Client: The target is the molluscan lysosomal thioesterase PPT2-A-like isoform X1: MNYSGELFLKLMEEKPLRPASQLLQSVLILGGAAFFLCNAQAHDFQRPKRLVLIHGILNGPKEFNHLLDFIKQDFPLMNATALDGFNYANSVFPLWEQVDYFSKMLESIMNQTSDSIILLCFSQGGLICRGVLSVLPHNVETFIALSCPLAGQYGDTNYLKYFFPQLLKHDLYKFFYTYKGQTWSFGNYWNDPHHHERYMNYSDYLAVLNNETANPKSGDFKENFLRLKRLVLIGGPDDGVITPWQSSHFGFYDQNEAVLDMTQQTWYKDDSFGLHTLNKRGSLHFCTVPGVKHTHWHRNMTVYEKCIKPWLD

The starting minibinder is: KKKIKKKLKKLLKKNKNEFFEFLLKEFLDADKGVISSNPNSDDYKEFEKKFMEFTDRIMEFFDEFFDVFYD

Structure prediction before any mutation:
Amino acid sequence: MNYSGELFLKLMEEKPLRPASQLLQSVLILGGAAFFLCNAQAHDFQRPKRLVLIHGILNGPKEFNHLLDFIKQDFPLMNATALDGFNYANSVFPLWEQVDYFSKMLESIMNQTSDSIILLCFSQGGLICRGVLSVLPHNVETFIALSCPLAGQYGDTNYLKYFFPQLLKHDLYKFFYTYKGQTWSFGNYWNDPHHHERYMNYSDYLAVLNNETANPKSGDFKENFLRLKRLVLIGGPDDGVITPWQSSHFGFYDQNEAVLDMTQQTWYKDDSFGLHTLNKRGSLHFCTVPGVKHTHWHRNMTVYEKCIKPWLD
Amino acid sequence: KKKIKKKLKKLLKKNKNEFFEFLLKEFLDADKGVISSNPNSDDYKEFEKKFMEFTDRIMEFFDEFFDVFYD
């Protein structure tokens, strides 16, 4: 299956037990009303926010330095941590291994603070964060996905075509949809619209995470993901790497490479991991910024002001 | 098929340094103001080392791809 299956199996085996209530209904109603009124007054005061960031492929936590500088100017007391791990050459390790690592780091942070947690993830990091939020009974309030291939990737990049013109996106499924091909992170979210049967048979990460393939923990993934209060989906048409760029908004290609939006996807219609439920709650927020290249999302002032800052306040 | 695979692996090795230089330039530009532009600085050298290691991983990817594609 994958290299980090131990964490996955552990979470599949744990089931919380709840004691039966023995309280009288009138006592419970009065107690619930008092608790609700106290919590309503608490909502008038902003809770401190804790920002946790997870980087993309081919990089490390320092890629957020410009974004963190913008944040420091507006929120000088913000506690912000860009997580360190699976950097550069290590960023191509299987995504379940990275999820195992980062979920332990996030769990440690959750155990050390009562602050409202914002999880901001860039590029491949957004898929890692989807995994973390699916396997961990987290208390993350807001997930900000900064130009992430959330519905998968199916495209040649300009630099790969320049150096390896014989490598065509149409042929990559022959490698990615094998046992060996799935040991590479970018194979974990390759989504070839022309070879969907191979995708369903071999995708160790994306198909499993989406509950597109049968798995015994499908309800747990949805339950955990639905703990989110907000999901912010950021992307734009000039990204140049995320293909189609609408993958950052959960859109993707049909078999003719025409882009279908989020609501036209089978896992949205089936609500297989809770995305339709989040949308019905009013929890999905979309932000589109044209003119931003993939490597510039976390250093573009317009992206920060328009798409990120409103959720940090 | 074996002749094509061998030729592609030789081409891959030939282009490794050019691929490394292209990626290094792209990410030095992207990390402008975070990484020193001075090639003799410690942070530039560490960054360069990380990108050479990544380039080695990508060469390994293509080597594996060619083995599967042309087996």
């Amino acid at each position: 299956m994958n290299y980090s299956g131990e964490l996955f199996l552990k979470l599949m085996e744990e089931k919380p037990l709840r004691p039966a209530s023995q309280l009288l209904q009138s006592v419970l109603i009065l107690g619930g009303a008092a608790f609700f009124l106290c919590n309503a007054q608490a909502h008038d005061f902003q809770r401190p926010k804790r920002l946790v960031l997870i980087h993309g492929i081919l990089n490390g936590p320092k890629e957020f330095n410009h974004l963190l500088d913008f944040i420091k100017q507006d929120f000088p007391l913000m506690n912000a941590t860009a997580l360190d791990g699976f950097n550069y050459a290590n960023s191509v390790f299987p995504l379940w291994e990275q999820v195992d690592y980062f979920s332990k780091m996030l769990e440690s942070i959750m155990n050390q603070t009562s602050d409202s947690i914002i999880l901001l993830c860039f590029s491949q990091g957004g898929l890692i964060c989807r995994g973390v939020l699916s396997v961990l009974p987290h208390n993350v309030e807001t997930f900000i996905a900064l130009s992430c291939p959330l519905a998968g990737q199916y495209g040649d990049t300009n630099y790969l075509k320049y150096f390896f013109p014989q490598l065509l996106k149409h042929d990559l499924y022959k490698f990615f949809y094998t046992y060996k091909g799935q040991t590479w992170s970018f194979g974990n979210y390759w989504n070839d619209p022309h070879h969907h049967e191979r995708y369903m048979n071999y995708s160790d990460y994306l198909a499993v995470l989406n509950n597109e393939t049968a798995n015994p923990k499908s309800g747990d993934f949805k339950e955990n993901f639905l703990r989110l209060k907000r999901l912010v989906l950021i992307g734009g048409p000039d990204d140049g790497v995320i293909t189609p760029w609408q993958s950052s908004h959960f859109g993707f290609y049909d078999q003719n490479e025409a882009v279908l939006d989020m609501t036209q996807q089978t896992w949205y219609k089936d609500d297989s991991f809770g995305l339709h439920t989040l949308n019905k709650r009013g929890s999905l927020h979309f932000c589109t910024v044209p003119g931003v290249k993939h490597t510039h999302w976390h250093r573009n002032m317009t992206v920060y002001e328009k798409c990120i800052k409103p959720w940090l306040d | 098929k074996k002749k094509i695979k061998k030729k592609l692996k030789k081409l891959l090795k030939k282009n490794k340094n050019e691929f490394f230089e292209f990626l290094l330039k792209e990410f030095l530009d992207a990390d402008k103001g975070v990484i020193s532009s001075n090639p003799n600085s410690d942070d530039y050298k560490e960054f360069e080392k990380k990108f050479m290691e990544f380039t080695d991983r990508i060469m390994e990817f293509f080597d594996e791809f060619f083995d599967v594609f042309y087996d």

Consultant: All structures and outcomes here are a model's predictions, plausible but not verified by measurement.

Client: The first candidate swaps K to L at position 50 and R to Y at position 57, in the binder's second helix. How does it fare?

Consultant: It ranks far lower, so the starting design remains our template. Binder K50 lies against target Y88, and binder R57 against target V92 and W184. With the swaps, no reliable binding arrangement emerges. Long, flexible side chains may suit these surfaces better, though neither swap is tested alone.

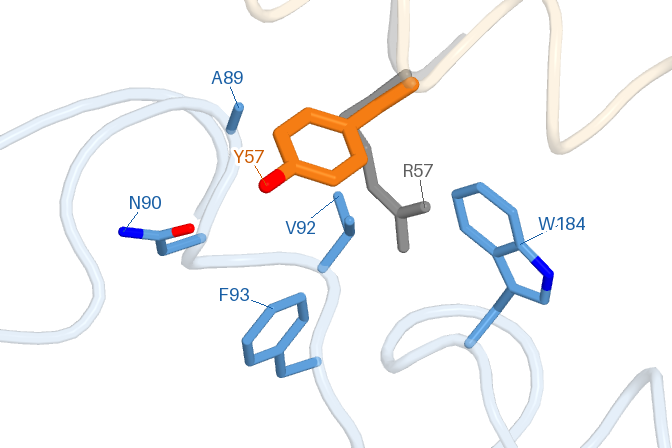
R to Y at position 57 near target V92 and W184, with the old side chain gray, the new one orange and target residues blue. Only one of the repeated predictions is pictured each time, with dashes for its possible hydrogen bonds; the text follows the consensus of the predictions, so the two can differ.

Client: What about E to F at position 18, in the first helix, and M to I at position 59, in the second?

Consultant: The pair is expected to hurt and is dropped. Binder E18 rests on target F163, while binder M59 has no consistent partner. The candidate's placement is uncertain, and these contacts don't explain why.

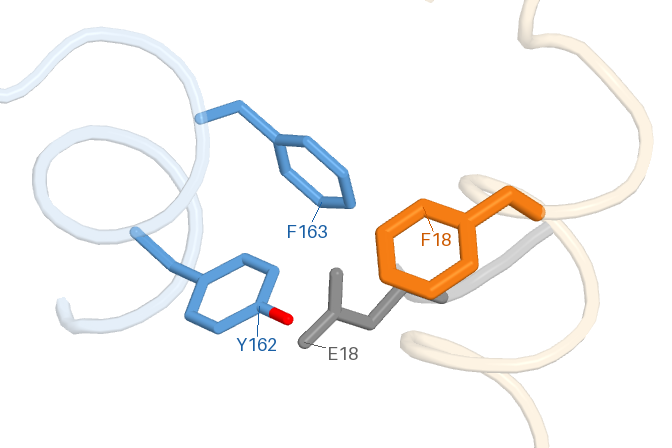
E to F at position 18, beside target Y162 and F163.

Client: And D to Y at position 31, ending the first helix, with F to I at position 66, in the second?

Consultant: This ranks far higher and becomes the template. Binder D31 only grazes target N59, E63 and R299, whereas the tyrosine hydrogen-bonds to N59 and lies against N59, K62 and E63. It plausibly fills space while removing a negative charge near E63. Binder I66 meets target F164, where the phenylalanine had no steady contact. Binder L12, F61 and F65 also gain hydrophobic contacts. Either swap, or both, could be responsible.

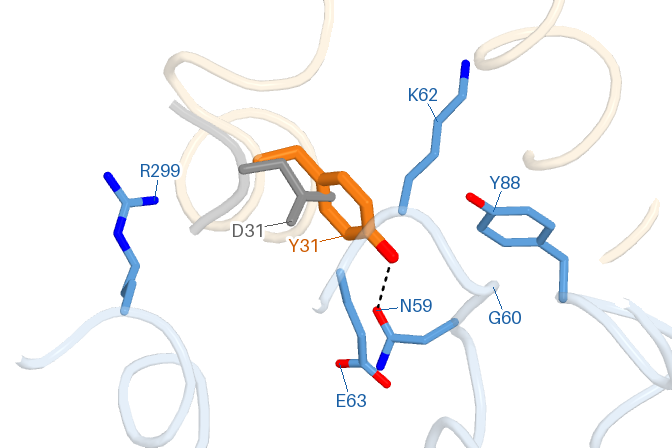
D to Y at position 31, among target N59, K62, E63 and R299.

Client: How about F to I at position 47 and E to F at position 53, both in the second helix?

Consultant: They rank far lower, and the template stays. Binder F47 leans on target Y88, and binder E53 brushes target A89. Afterwards the binder has no dependable placement. Losing a ring-to-ring contact may matter, as may putting a greasy ring at the interface's edge.

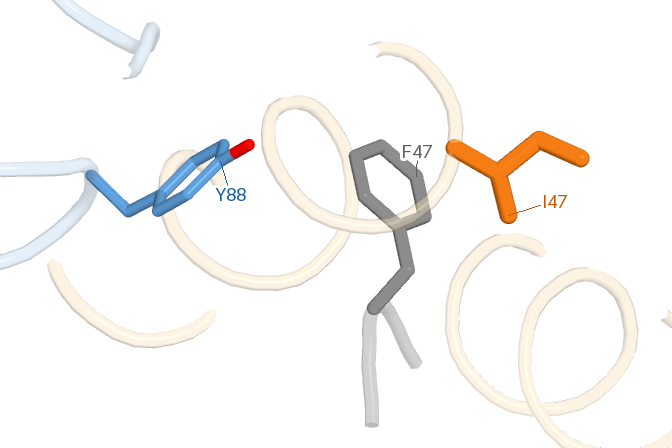
F to I at position 47, overlaid on the template's pose near target Y88.

Client: What of F to R at position 19 and E to N at position 64, one in each helix?

Consultant: These are expected to hurt badly, so neither is kept. Binder F19 nestles among target Y159, Y162 and F163, an aromatic patch probably ill suited to a charge. Binder E64 touches target F175 and K180 and hydrogen-bonds to W184, which the shorter asparagine might not reach. The new contacts cannot be trusted.

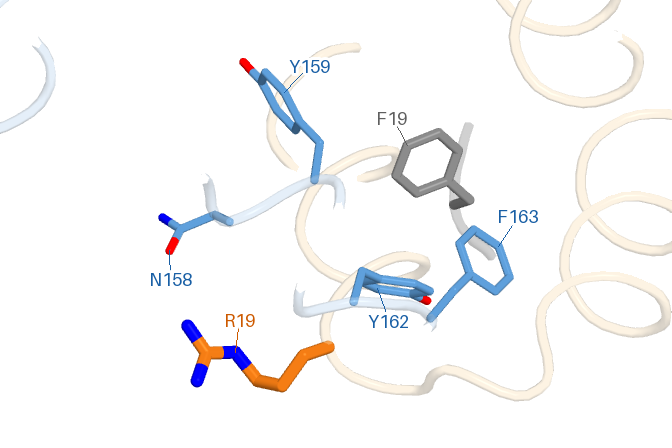
F to R at position 19, overlaid on the template's pose near target Y159, Y162 and F163.

Client: Suppose we swap L to R at position 23, in the first helix, and I to D at position 35, in the loop?

Consultant: The candidate ranks far lower and is set aside. Binder L23 sits against target Y159, while binder I35 skims target K62. No convincing complex emerges with charges at both positions, perhaps because Y159 loses a compact hydrophobic partner.

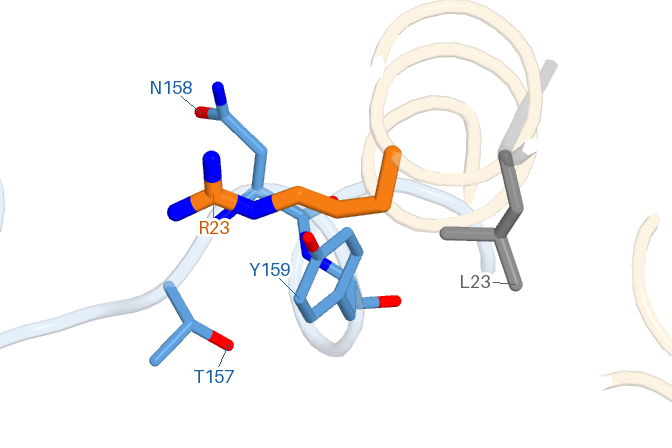
L to R at position 23, overlaid on the template's pose near target T157, N158 and Y159.

Client: And E to K at position 18, with F to L at position 69, near the second helix's end?

Consultant: Together they are expected to help greatly, and both enter the template. Binder E18 hardly reaches target Y162, but the longer lysine lies against it. Binder F69 contacts target L167, D171 and K174, while leucine keeps only D171. Elsewhere, some contacts appear and others vanish, so the gain may reflect a better overall fit. Neither swap can take sole credit.

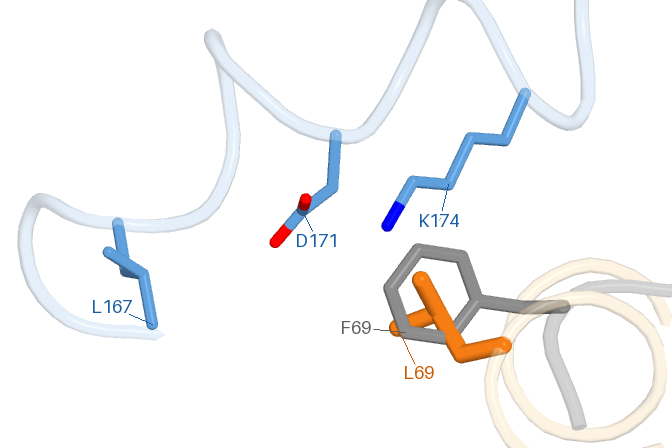
F to L at position 69, beside target L167, D171 and K174.

Client: What happens with L to F at position 23 and E to K at position 26, in the first helix?

Consultant: That ranks far lower, leaving the template unchanged. Binder E26 forms a salt bridge with target K293, so lysine probably turns attraction into repulsion. Phenylalanine may also crowd target Y159, where leucine fits. Both are inferences, since the candidate's position is unresolved.

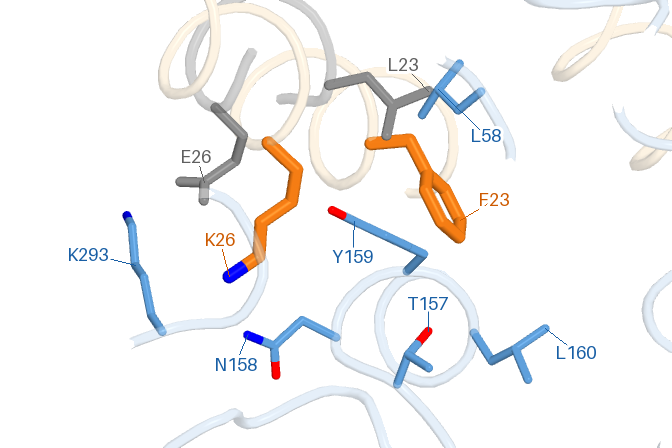
L to F at position 23 and E to K at position 26, overlaid on the template's pose near target Y159 and K293.

Client: How do I to T at position 35 and E to V at position 64 compare?

Consultant: They rank far lower and are discarded. Binder I35 only brushes target K62, but binder E64 makes a salt bridge to target K180 and a hydrogen bond to W184. Valine's side chain can make neither, which may explain why no clear binding mode remains.

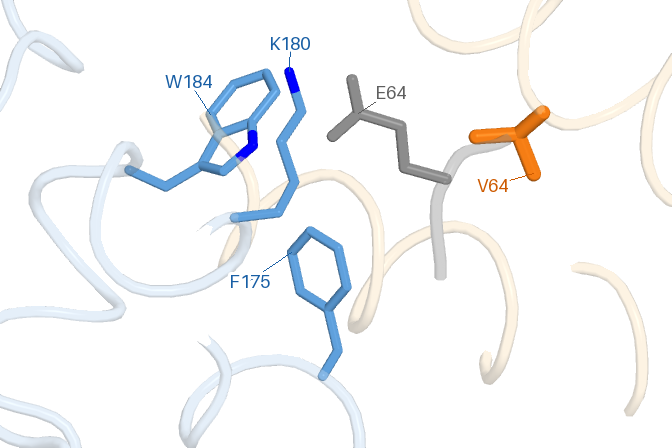
E to V at position 64, overlaid on the template's pose near target F175, K180 and W184.

Client: What about F to N at position 61 and I to S at position 66, in the second helix?

Consultant: We keep the template, as these are expected to hurt severely. Binder F61 sits among target F175, F176, W184 and F186, and binder I66 covers target F164. The candidate cannot be placed reliably. Small polar side chains are presumably poor partners for so many rings.

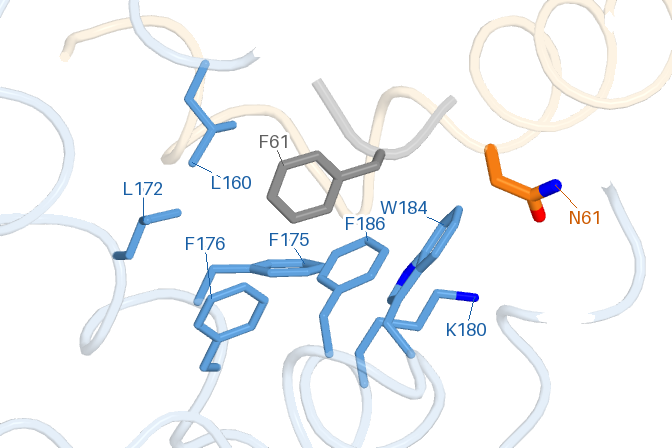
F to N at position 61, overlaid on the template's pose near target F175, F176, W184 and F186.

Client: And N to S at position 15 with F to L at position 22, in the first helix?

Consultant: The ranking is about the same, and the template stands. Serine preserves the asparagine's contact with target F163. Binder L22 meets target Y162, where the phenylalanine met Y159. Binder L23 adds a contact with target L58, and binder E26 a hydrogen bond to target T295. The changes seem to balance out.

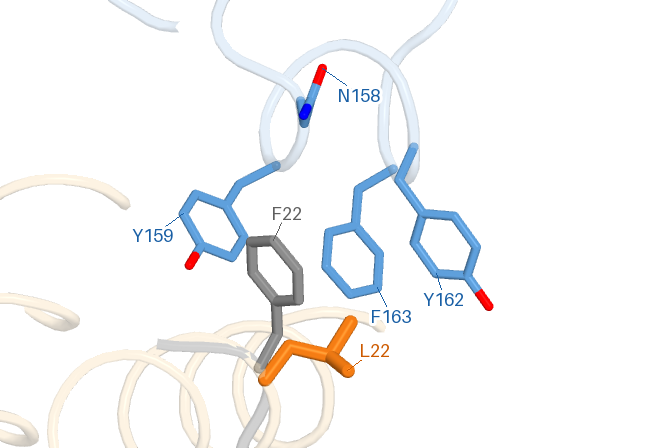
F to L at position 22, beside target Y159, Y162 and F163.

Client: What do R to K at position 57 and F to Y at position 61 do?

Consultant: They rank far lower and are not kept. Binder position 57 shifts from target W184 to V92. Binder Y61 hydrogen-bonds to the backbone of target T183 and retains W184, but loses F175, F176 and F186. The hydroxyl may draw the ring out of that hydrophobic cluster. Binder F27, F51 and E60 also lose contacts, though F47 gains one.

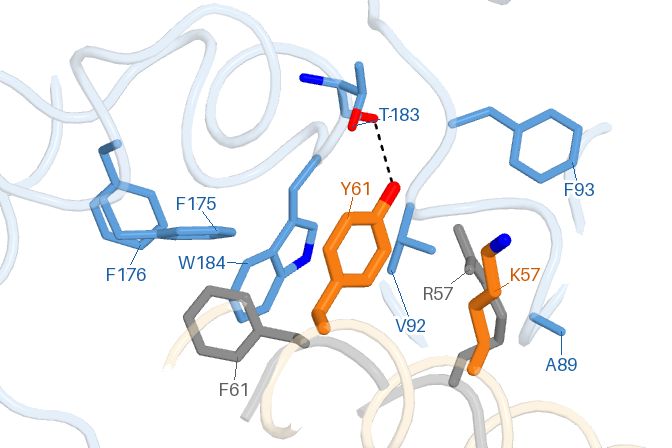
F to Y at position 61 and R to K at position 57, near target V92, F175, T183 and W184.

Client: How about F to Q at position 27 and F to I at position 51, one in each helix?

Consultant: This candidate ranks higher and takes over as the template. Binder F27 touches target L58, N59 and T295. Glutamine keeps L58 and hydrogen-bonds to N59, which may suit this partly polar loop. Binder F51 rests on target L58 and Y88, whereas isoleucine merely grazes L58. Binder F54 gains target I57, while binder A30 loses its backbone hydrogen bond to target R299. The swaps' contributions cannot be separated.

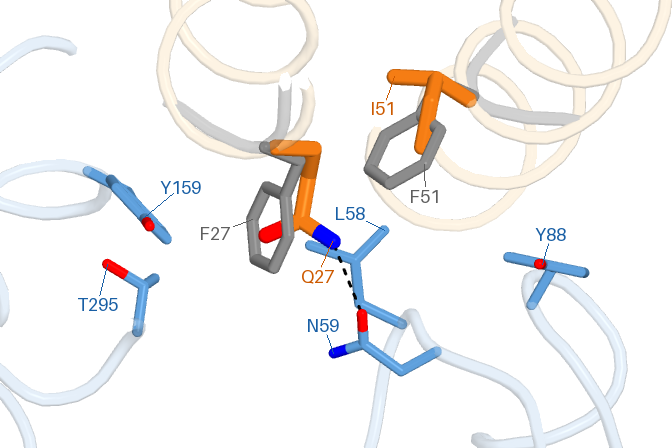
F to Q at position 27 and F to I at position 51, near target L58, N59, Y88 and T295.

Client: And E to F at position 53 with R to F at position 57?

Consultant: They are expected to hurt greatly and are dropped. Binder E53 skims target A89, and binder R57 stretches across target A89, V92 and W184. With two rings there, no trustworthy complex emerges. Every candidate with an aromatic at either position ranks far lower, although each carries two swaps.

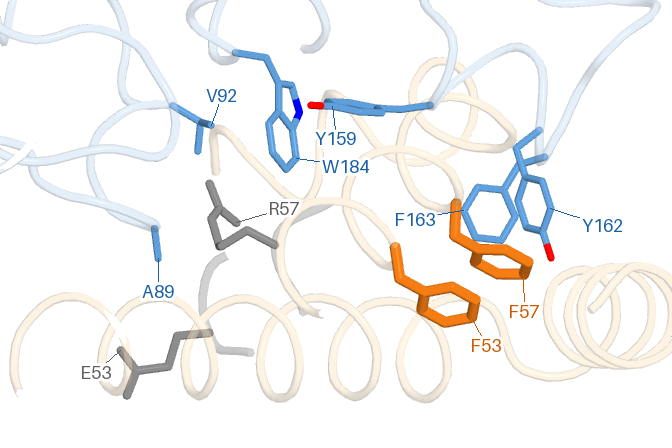
R to F at position 57 and E to F at position 53, overlaid on the template's pose near target A89, V92 and W184.

Client: Which design comes out best?

Consultant: The last template, carrying K18, Q27, Y31, I51, I66 and L69, ranks far higher than the start and has a confidently predicted interface: KKKIKKKLKKLLKKNKNKFFEFLLKEQLDAYKGVISSNPNSDDYKEFEKKIMEFTDRIMEFFDEFIDVLYD

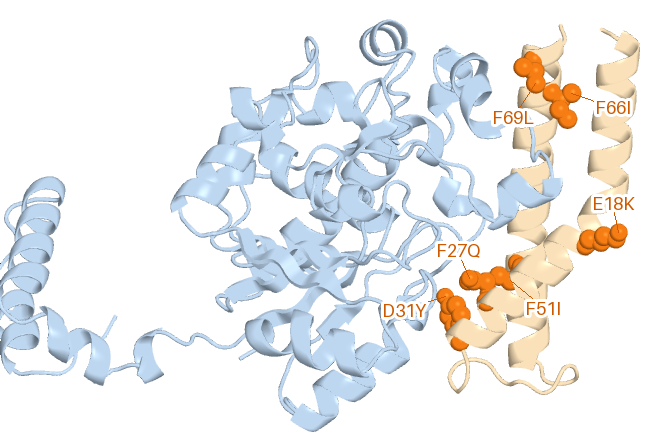
The final complex, with the target pale blue, the binder pale orange and side chains that differ from the start as orange spheres.

Client: So what does this target want from a binder?

Consultant: The predictions favor hydrophobic side chains against its aromatic patches. Binder F61 and F65 cover the region around target F175, and binder F54 that around target L58 and Y88. Binder F19, L23, F62 and I66 meet the target's stretch from Y159 to F164.

They also favor matched polar partners: binder Q27 and Y31 for target N59, binder E26 and D29 for target K293, and binder E64 for target K180 and W184. Bearing in mind that the swaps come in pairs, they argue against arginine at binder positions 19 and 23, rings at 53 and 57, polar groups at 61, and losing the glutamates at 26 and 64.